Working around two histidines on an EndoU nuclease: what a minibinder seems to need

The residue to know at this site is a histidine. It sits in a helix of the target, a bacterial EndoU nuclease from Propionibacterium, with a second histidine on a nearby loop and a threonine on a strand close by. EndoU enzymes are RNA-cutting nucleases, and histidines are central to their chemistry. Around that group the surface is crowded with arginines, with a few glutamates and some greasy patches between them. The binder is a small helical protein of 82 residues. Everything below, structures and binding effects alike, is computed rather than measured at the bench, so nobody knows yet whether any of these designs really binds.

Target sequence: MYVTSDGHRLPFGPADVQGLDEAREHVVEGSIRRNGRRTGGHLYTTVEAEMREGQIAFPKDWDADRIMAAARQVIDRPENVLFQGEHRIELSSTIGGVRLVVRLRLPKNGPAVVTVFPTRGVGVKRVHNGRLRDVG
Starting binder sequence: DYYDFYNQDIDFDPADPWDYDEMRFRFRNNPRGYYRFLLSQARFYYREAAKLPADDPLGQLFRRNYRLARRAAREYYREHLA

Predicted complex (target, then binder):
Amino acid sequence: MYVTSDGHRLPFGPADVQGLDEAREHVVEGSIRRNGRRTGGHLYTTVEAEMREGQIAFPKDWDADRIMAAARQVIDRPENVLFQGEHRIELSSTIGGVRLVVRLRLPKNGPAVVTVFPTRGVGVKRVHNGRLRDVG
Amino acid sequence: DYYDFYNQDIDFDPADPWDYDEMRFRFRNNPRGYYRFLLSQARFYYREAAKLPADDPLGQLFRRNYRLARRAAREYYREHLA
Repeated sequence: MYVTSDGHRLPFGPADVQGLDEAREHVVEGSIRRNGRRTGGHLYTTVEAEMREGQIAFPKDWDADRIMAAARQVIDRPENVLFQGEHRIELSSTIGGVRLVVRLRLPKNGPAVVTVFPTRGVGVKRVHNGRLRDVG
Repeated sequence: DYYDFYNQDIDFDPADPWDYDEMRFRFRNNPRGYYRFLLSQARFYYREAAKLPADDPLGQLFRRNYRLARRAAREYYREHLA
């Protein structure tokens, strides 16, 4: 079972998390969400091709399989587990020098992956004013 | 870094009250940051809607989202920052 950073026990654990494989397209290539907006697309070559303002990329040497494997590792052994509201959990860890977040929503049938994205690390880039900028 | 996290893969729907609650929680120690977030959402939808024909359904969705985010920003400012 997951335990949040402040010690709260959740009624589910890594084995209950669904939808990681289904999220691959959103995480790697991006998708259009209910608000009509394209989000996701965190593979370096995806970001290079799209250059959407604020889009963030995993390091260039992280291919899609590496991204998805890191996300699985975060799901299995997160360093941090945080509530972000009544129905959202964020799992995070630093893997290979990259801090990444797996975001879960809590529908009635169990926790499901919404997205995976990097927040910091060597080689992590963000689009700002038409250029890829280091995030730190 | 809070702003980097916020700007990356934002799954915010201006029509979903749940998403407002989650973002208010995330910005609970930065009220002006939350206000700026709501304004950035409104500005995005305004600009994207302006690129589309007036009768395009996507444009109508973006105009609705603009109005909702703008209203939320104004109400929040009035209530917490004025």

In the starting model, the binder's D9 is the residue that reaches the histidines. Its side chain hydrogen-bonds to the target's H26, H42 and T115 and to the backbone of G40, and its own backbone hydrogen-bonds to R103. Binder helix 2 lies over target residues Q84, G85, R88 and E90, while helices 3 and 4 cover N35, G36 and R37. This design is the first baseline, and each mutant below is compared with whichever design is the baseline at that point.

The first mutant carries F to M at position 12, L to A at position 61 and F to L at position 62. F12 is a loop residue whose backbone hydrogen-bonds to the target's N35. L61 and F62 are in helix 4, where L61 only grazes R34, N35 and G36 and F62 packs against G36. By the model's reckoning, this triple mutant is a much weaker binder than the baseline. The model can't place it with confidence, so there are no new contacts to read. Two aromatic rings are lost here, which may reduce the greasy surface, but the three mutations can't be separated.

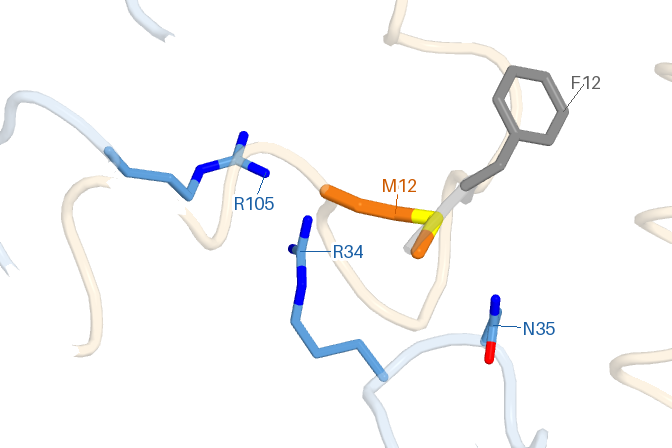
F12M laid onto the earlier design's pose, with the old side chain in gray, the new one in orange and target residues R34, N35 and R105 in blue. Each close-up shows one of several predicted models, with close polar atoms joined by dashes; a bond that most other predictions lack is treated as absent in the text.

Next come D to N at positions 9 and 13, with E to P at position 22. D9 makes the histidine contacts described above. D13, also in a loop, forms a salt bridge with R34 and packs on N35. E22, in helix 2, pairs with R88 and packs on it and on G85. Together these mutations are predicted to make binding far weaker, again with no trustworthy pose. Proline usually disrupts a helix, so E22P is a plausible contributor, though the asparagines may matter just as much.

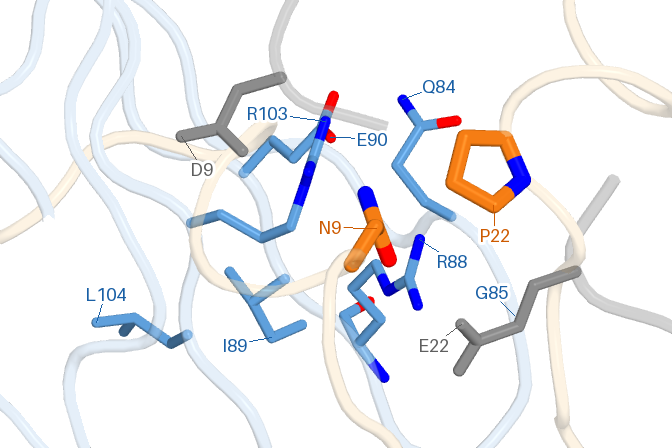
D9N and E22P laid onto the earlier design's pose, near target residues Q84, G85, R88, I89, E90, R103 and L104.

Another mutant combines F to H at position 5, F to N at position 25 and F to W at position 44. F5 has no lasting contact with the target. F25, in helix 2, packs on F83 and Q84, and F44, in helix 3, packs on R37. The binder bearing all three is predicted to underperform the baseline by a wide margin, and its placement is too uncertain to interpret. A likely factor is F25N, which puts a small polar group where a greasy ring was packing.

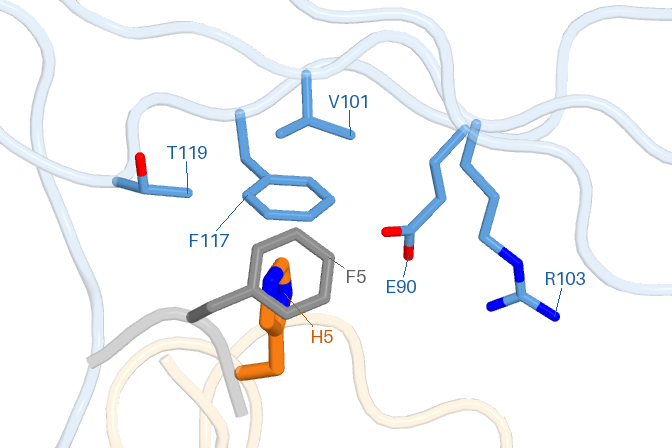
F5H, with target residues E90, V101, R103, F117 and T119.

The next mutant has W to D at position 18, F to Y at position 44 and F to N at position 62. W18, in helix 2, hydrogen-bonds to H87 and packs on H87 and R105. F44 rests on R37 and F62 on G36. The call from the model is that binding is badly weakened relative to the baseline, with no dependable pose to examine. F62N swaps a greasy ring for a polar amide, which could hurt, but the model gives no way to share out the blame.

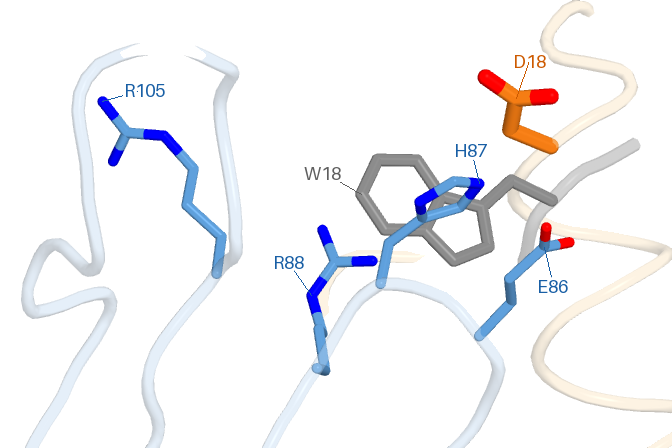
W18D, with target residues E86, H87, R88 and R105.

Position 18 comes up again, now alone: W to S. The tryptophan being replaced is the one that touches H87 and R105. The S18 mutant is predicted to be more potent than the baseline. That is surprising on contacts alone, because S18 does little more than brush R105, and D19 loses its salt bridge with R88. The one gain is L58 packing on G36. These contacts don't explain the improvement, though a small polar residue may simply be easier to accommodate here than a bulky ring. W18S is carried forward as the new baseline.

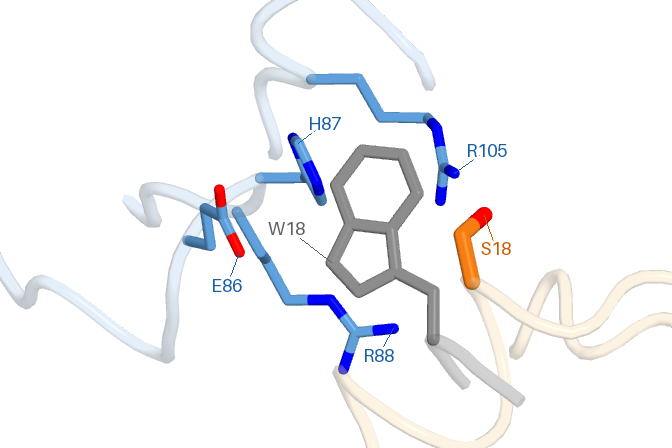
W18S, with target residues E86, H87, R88 and R105.

On that baseline, D to Y at position 13 is tried by itself. D13 now packs on N35, and its earlier salt bridge with R34 is no longer listed. So, the D13Y mutant versus the baseline: it is predicted to bind much more weakly, and the model loses confidence in where the binder sits. Aspartate is both small and negatively charged, and tyrosine is neither, so that combination may be what this spot needs.

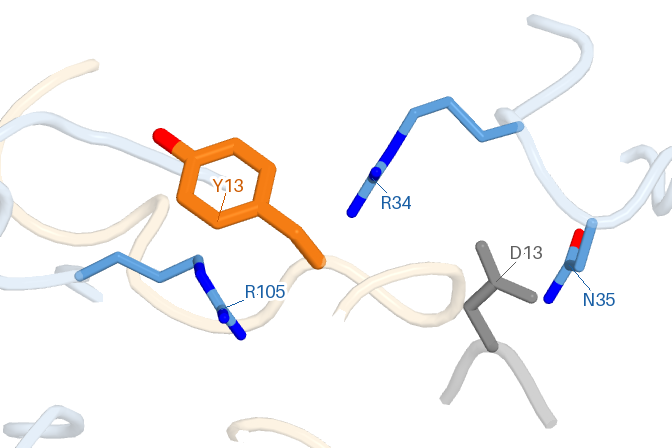
D13Y laid onto the earlier design's pose, near target residues R34, N35 and R105.

The same position then gets D to I, again as a single mutation, replacing the same packing on N35. By the model's reckoning, this mutant is a far weaker binder than the baseline, and it too lacks a reliable pose. Isoleucine is greasy and uncharged, which fits the same inference about aspartate.

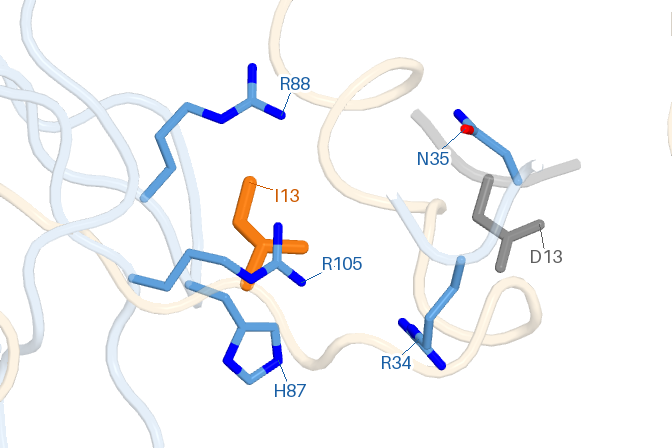
D13I laid onto the earlier design's pose, near target residues R34, N35, H87, R88 and R105.

The following mutant joins E to L at position 22, F to Y at position 25 and F to Y at position 44. In this baseline E22 packs on H87 and has salt bridges with R88 and R105, F25 packs on Q84 and G85, and F44 packs on R37. The combination is predicted to make binding much weaker, with no pose worth reading. The two tyrosines each add a polar hydroxyl to a ring that was packing, a possible cost, but E22L changes at the same time.

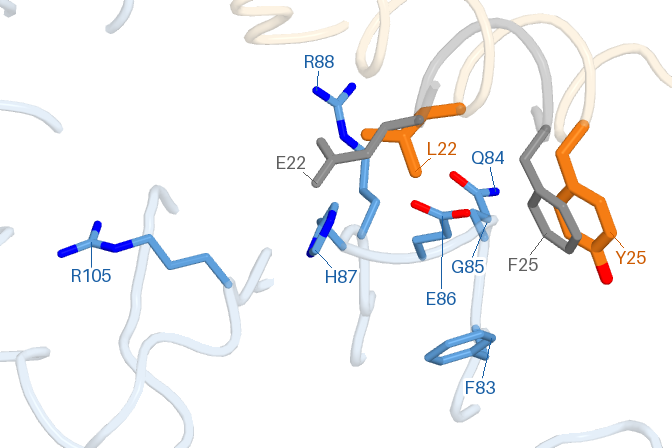
E22L and F25Y, with target residues F83, Q84, G85, E86, H87, R88 and R105.

Then D to Y at position 13 returns, alongside L to M at position 58 and N to Q at position 65. D13 packs on N35, L58 packs on G36, and the side chain of N65 hydrogen-bonds to the backbone of N35. The binder bearing this set is expected to fall far short of the baseline, and its pose can't be trusted. D13Y alone already has that effect, so it probably suffices here, and L58M and N65Q remain unjudged.

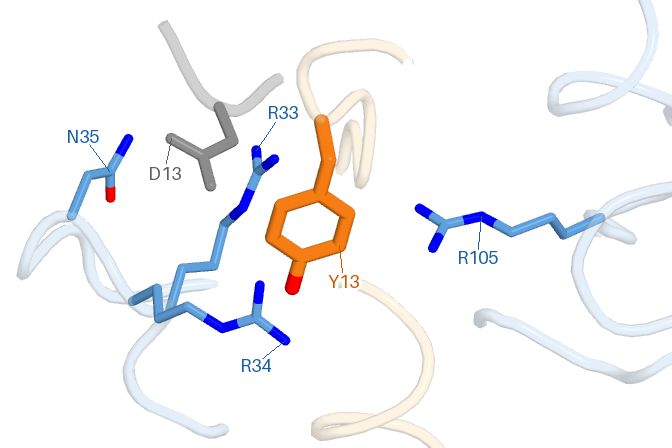
D13Y, with target residues R33, R34, N35 and R105.

The next set is D to T at position 1, I to R at position 10 and F to V at position 25. D1 has no lasting contact in this baseline, I10 lightly touches T39 and R103, and F25 packs on Q84 and G85. The model's binding call is strongly weakened relative to the baseline, without a confident placement. I10R brings a positive charge towards the target's R103, and like charges repel, so that may contribute.

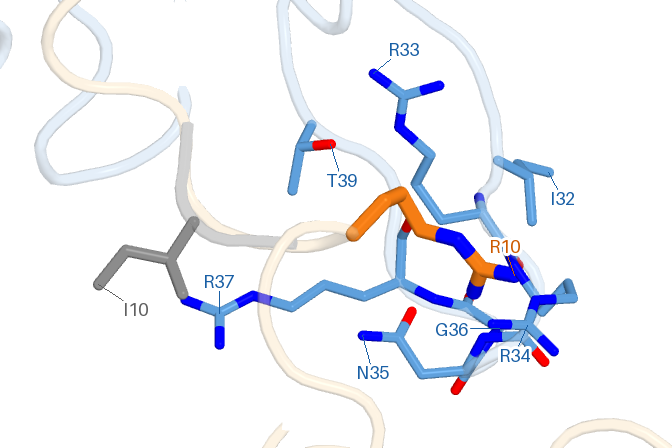
I10R laid onto the earlier design's pose, near target residues I32, R33, R34, N35, G36, R37 and T39.

Another triple has D to Q at position 13, R to V at position 26 and F to R at position 44. D13 packs on N35, R26 packs on Q84 and pairs with E90, and F44 packs on R37. These mutations are predicted to render the binder far less potent, and no settled interface comes out of the model. F44R sets a positive charge against the target's own R37, a likely penalty, though the other two mutations may also cost binding.

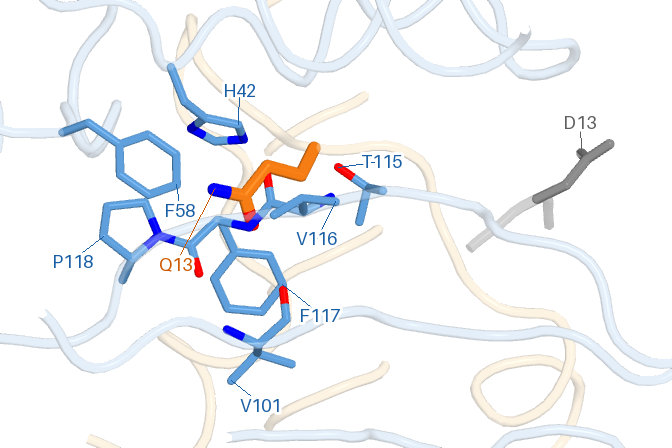
D13Q laid onto the earlier design's pose, near target residues H42, F58, V101, T115, V116, F117 and P118.

Y to R at position 46 is a single mutation in helix 3, at a residue with no steady target contact. So, the Y46R mutant versus the baseline: the two are predicted to bind about the same. R46 doesn't touch the target either, which probably explains the small effect. Elsewhere D9 gains packing on F117 and D11 a salt bridge with R33, while L58 stops packing on G36. The baseline keeps Y46.

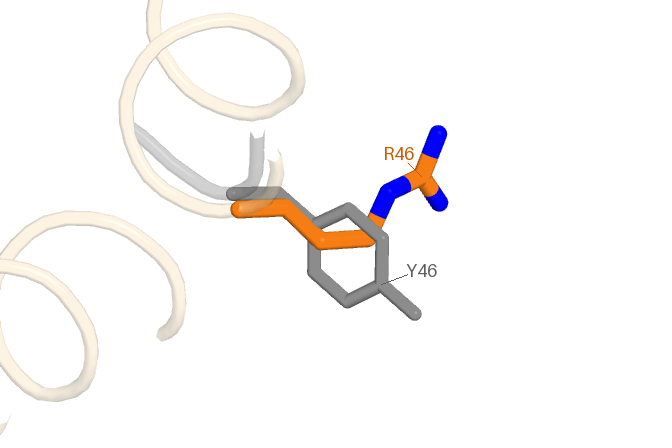
Y46R, with no target residue close enough to be drawn.

Next are D to I at position 1, D to E at position 13 and R to E at position 26. D1 makes no steady contact, D13 packs on N35, and R26 packs on Q84 and holds a salt bridge with E90. By the model's reckoning, this mutant is a much weaker binder than the baseline, again with an unreliable pose. R26E would turn an attraction to E90 into a repulsion, a reasonable suspect. D13E keeps the charge but is longer, and its own effect can't be isolated.

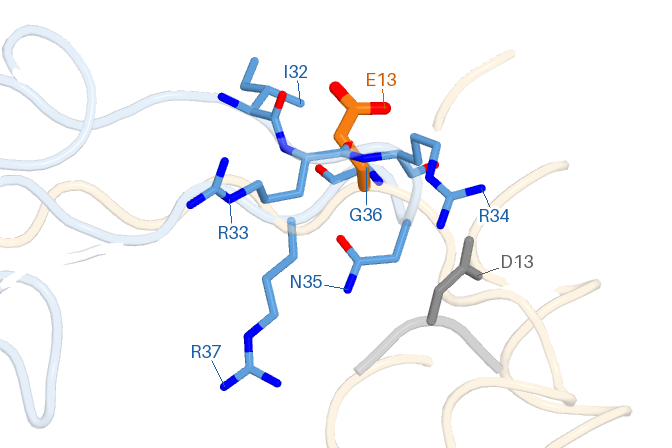
D13E laid onto the earlier design's pose, near target residues I32, R33, R34, N35, G36 and R37.

The mutant after that carries I to F at position 10, F to R at position 25 and L to M at position 61. I10 lightly touches T39 and R103, F25 packs on Q84 and G85, and L61 grazes R34, N35 and G36. Together they are predicted to make binding far weaker, and the model settles on no clear pose. F25R replaces a greasy ring with a charged chain, which probably doesn't help.

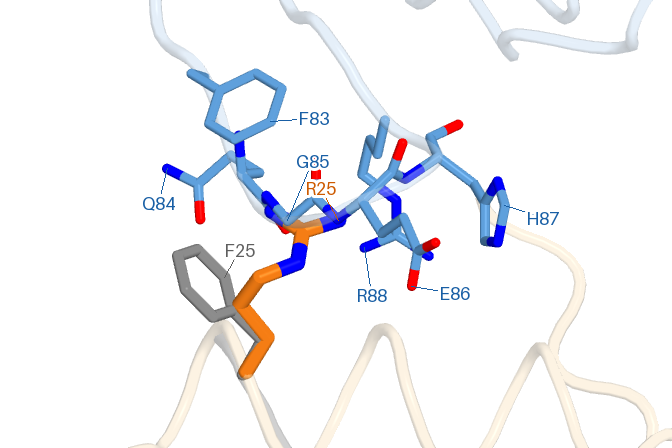
F25R laid onto the earlier design's pose, near target residues F83, Q84, G85, E86, H87 and R88.

L to T at position 58 is tested alone. L58, in helix 4, packs on G36. The binder bearing L58T is predicted to perform about like the baseline. T58 has no steady contact with the target, so the lost packing on G36 seems to be worth little. L58 stays in the baseline.

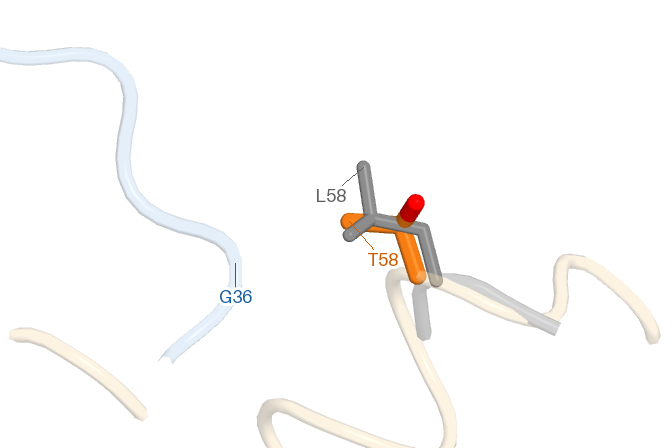
L58T, with target residue G36.

Finally, E to W at position 22 is combined with Y to R at position 46 and R to L at position 70. E22 packs on H87 and pairs with R88 and R105, while Y46 and R70 have no steady target contact. The model's binding call is improved relative to the baseline. The pose shifts, and W22 now packs on Q84, R88 and R103. N7 gains packing on R126, D9 on F117, and D11 a salt bridge with R33, while R26 stops packing on Q84. Residues 46 and 70 still don't touch the target. A broad aromatic ring often packs well against arginine side chains, so W22 is a natural candidate for the gain, but it isn't tested alone. This mutant becomes the baseline.

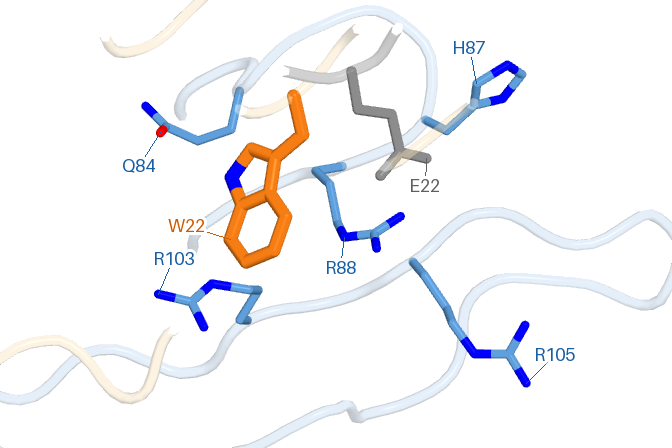
E22W, with target residues Q84, H87, R88, R103 and R105.

That leaves the overall best design, which carries W18S, E22W, Y46R and R70L and is predicted to bind far better than the starting one.

Best design sequence: DYYDFYNQDIDFDPADPSDYDWMRFRFRNNPRGYYRFLLSQARFYRREAAKLPADDPLGQLFRRNYRLALRAAREYYREHLA

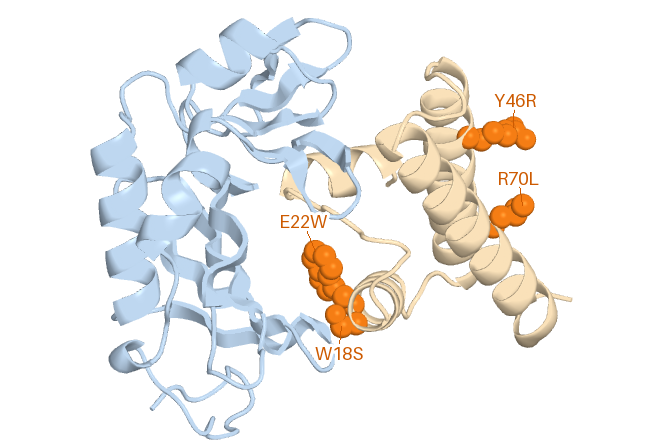
The whole complex, with the target in pale blue, the binder in pale orange and the side chains that differ from the start as orange spheres.

So what does this target want from a binder? The predictions favor a small acid at position 13: tyrosine and isoleucine each fail there alone, and asparagine, glutamine and glutamate appear only in failing combinations. D9 deserves the same protection, given its contacts with H26, H42 and T115, although it is changed only once and in company. Over Q84 and G85, keep the phenylalanine at 25, and over R37 and G36 keep those at 44 and 62. Every replacement tried at these three positions sits in a failing combination, so the case is suggestive rather than proven. R26 looks worth keeping as a partner for E90, with the same doubt.

Helix 2 has room for change. Serine is favored over tryptophan at 18, and tryptophan at 22 looks promising beside R88 and R103, while proline and leucine at 22 occur only in mutants that fail. Positions 46 and 58 tolerate the single changes tried. The things to avoid are extra positive charge facing the target's arginines, polar or charged replacements for the packing phenylalanines, and any casual change at D13.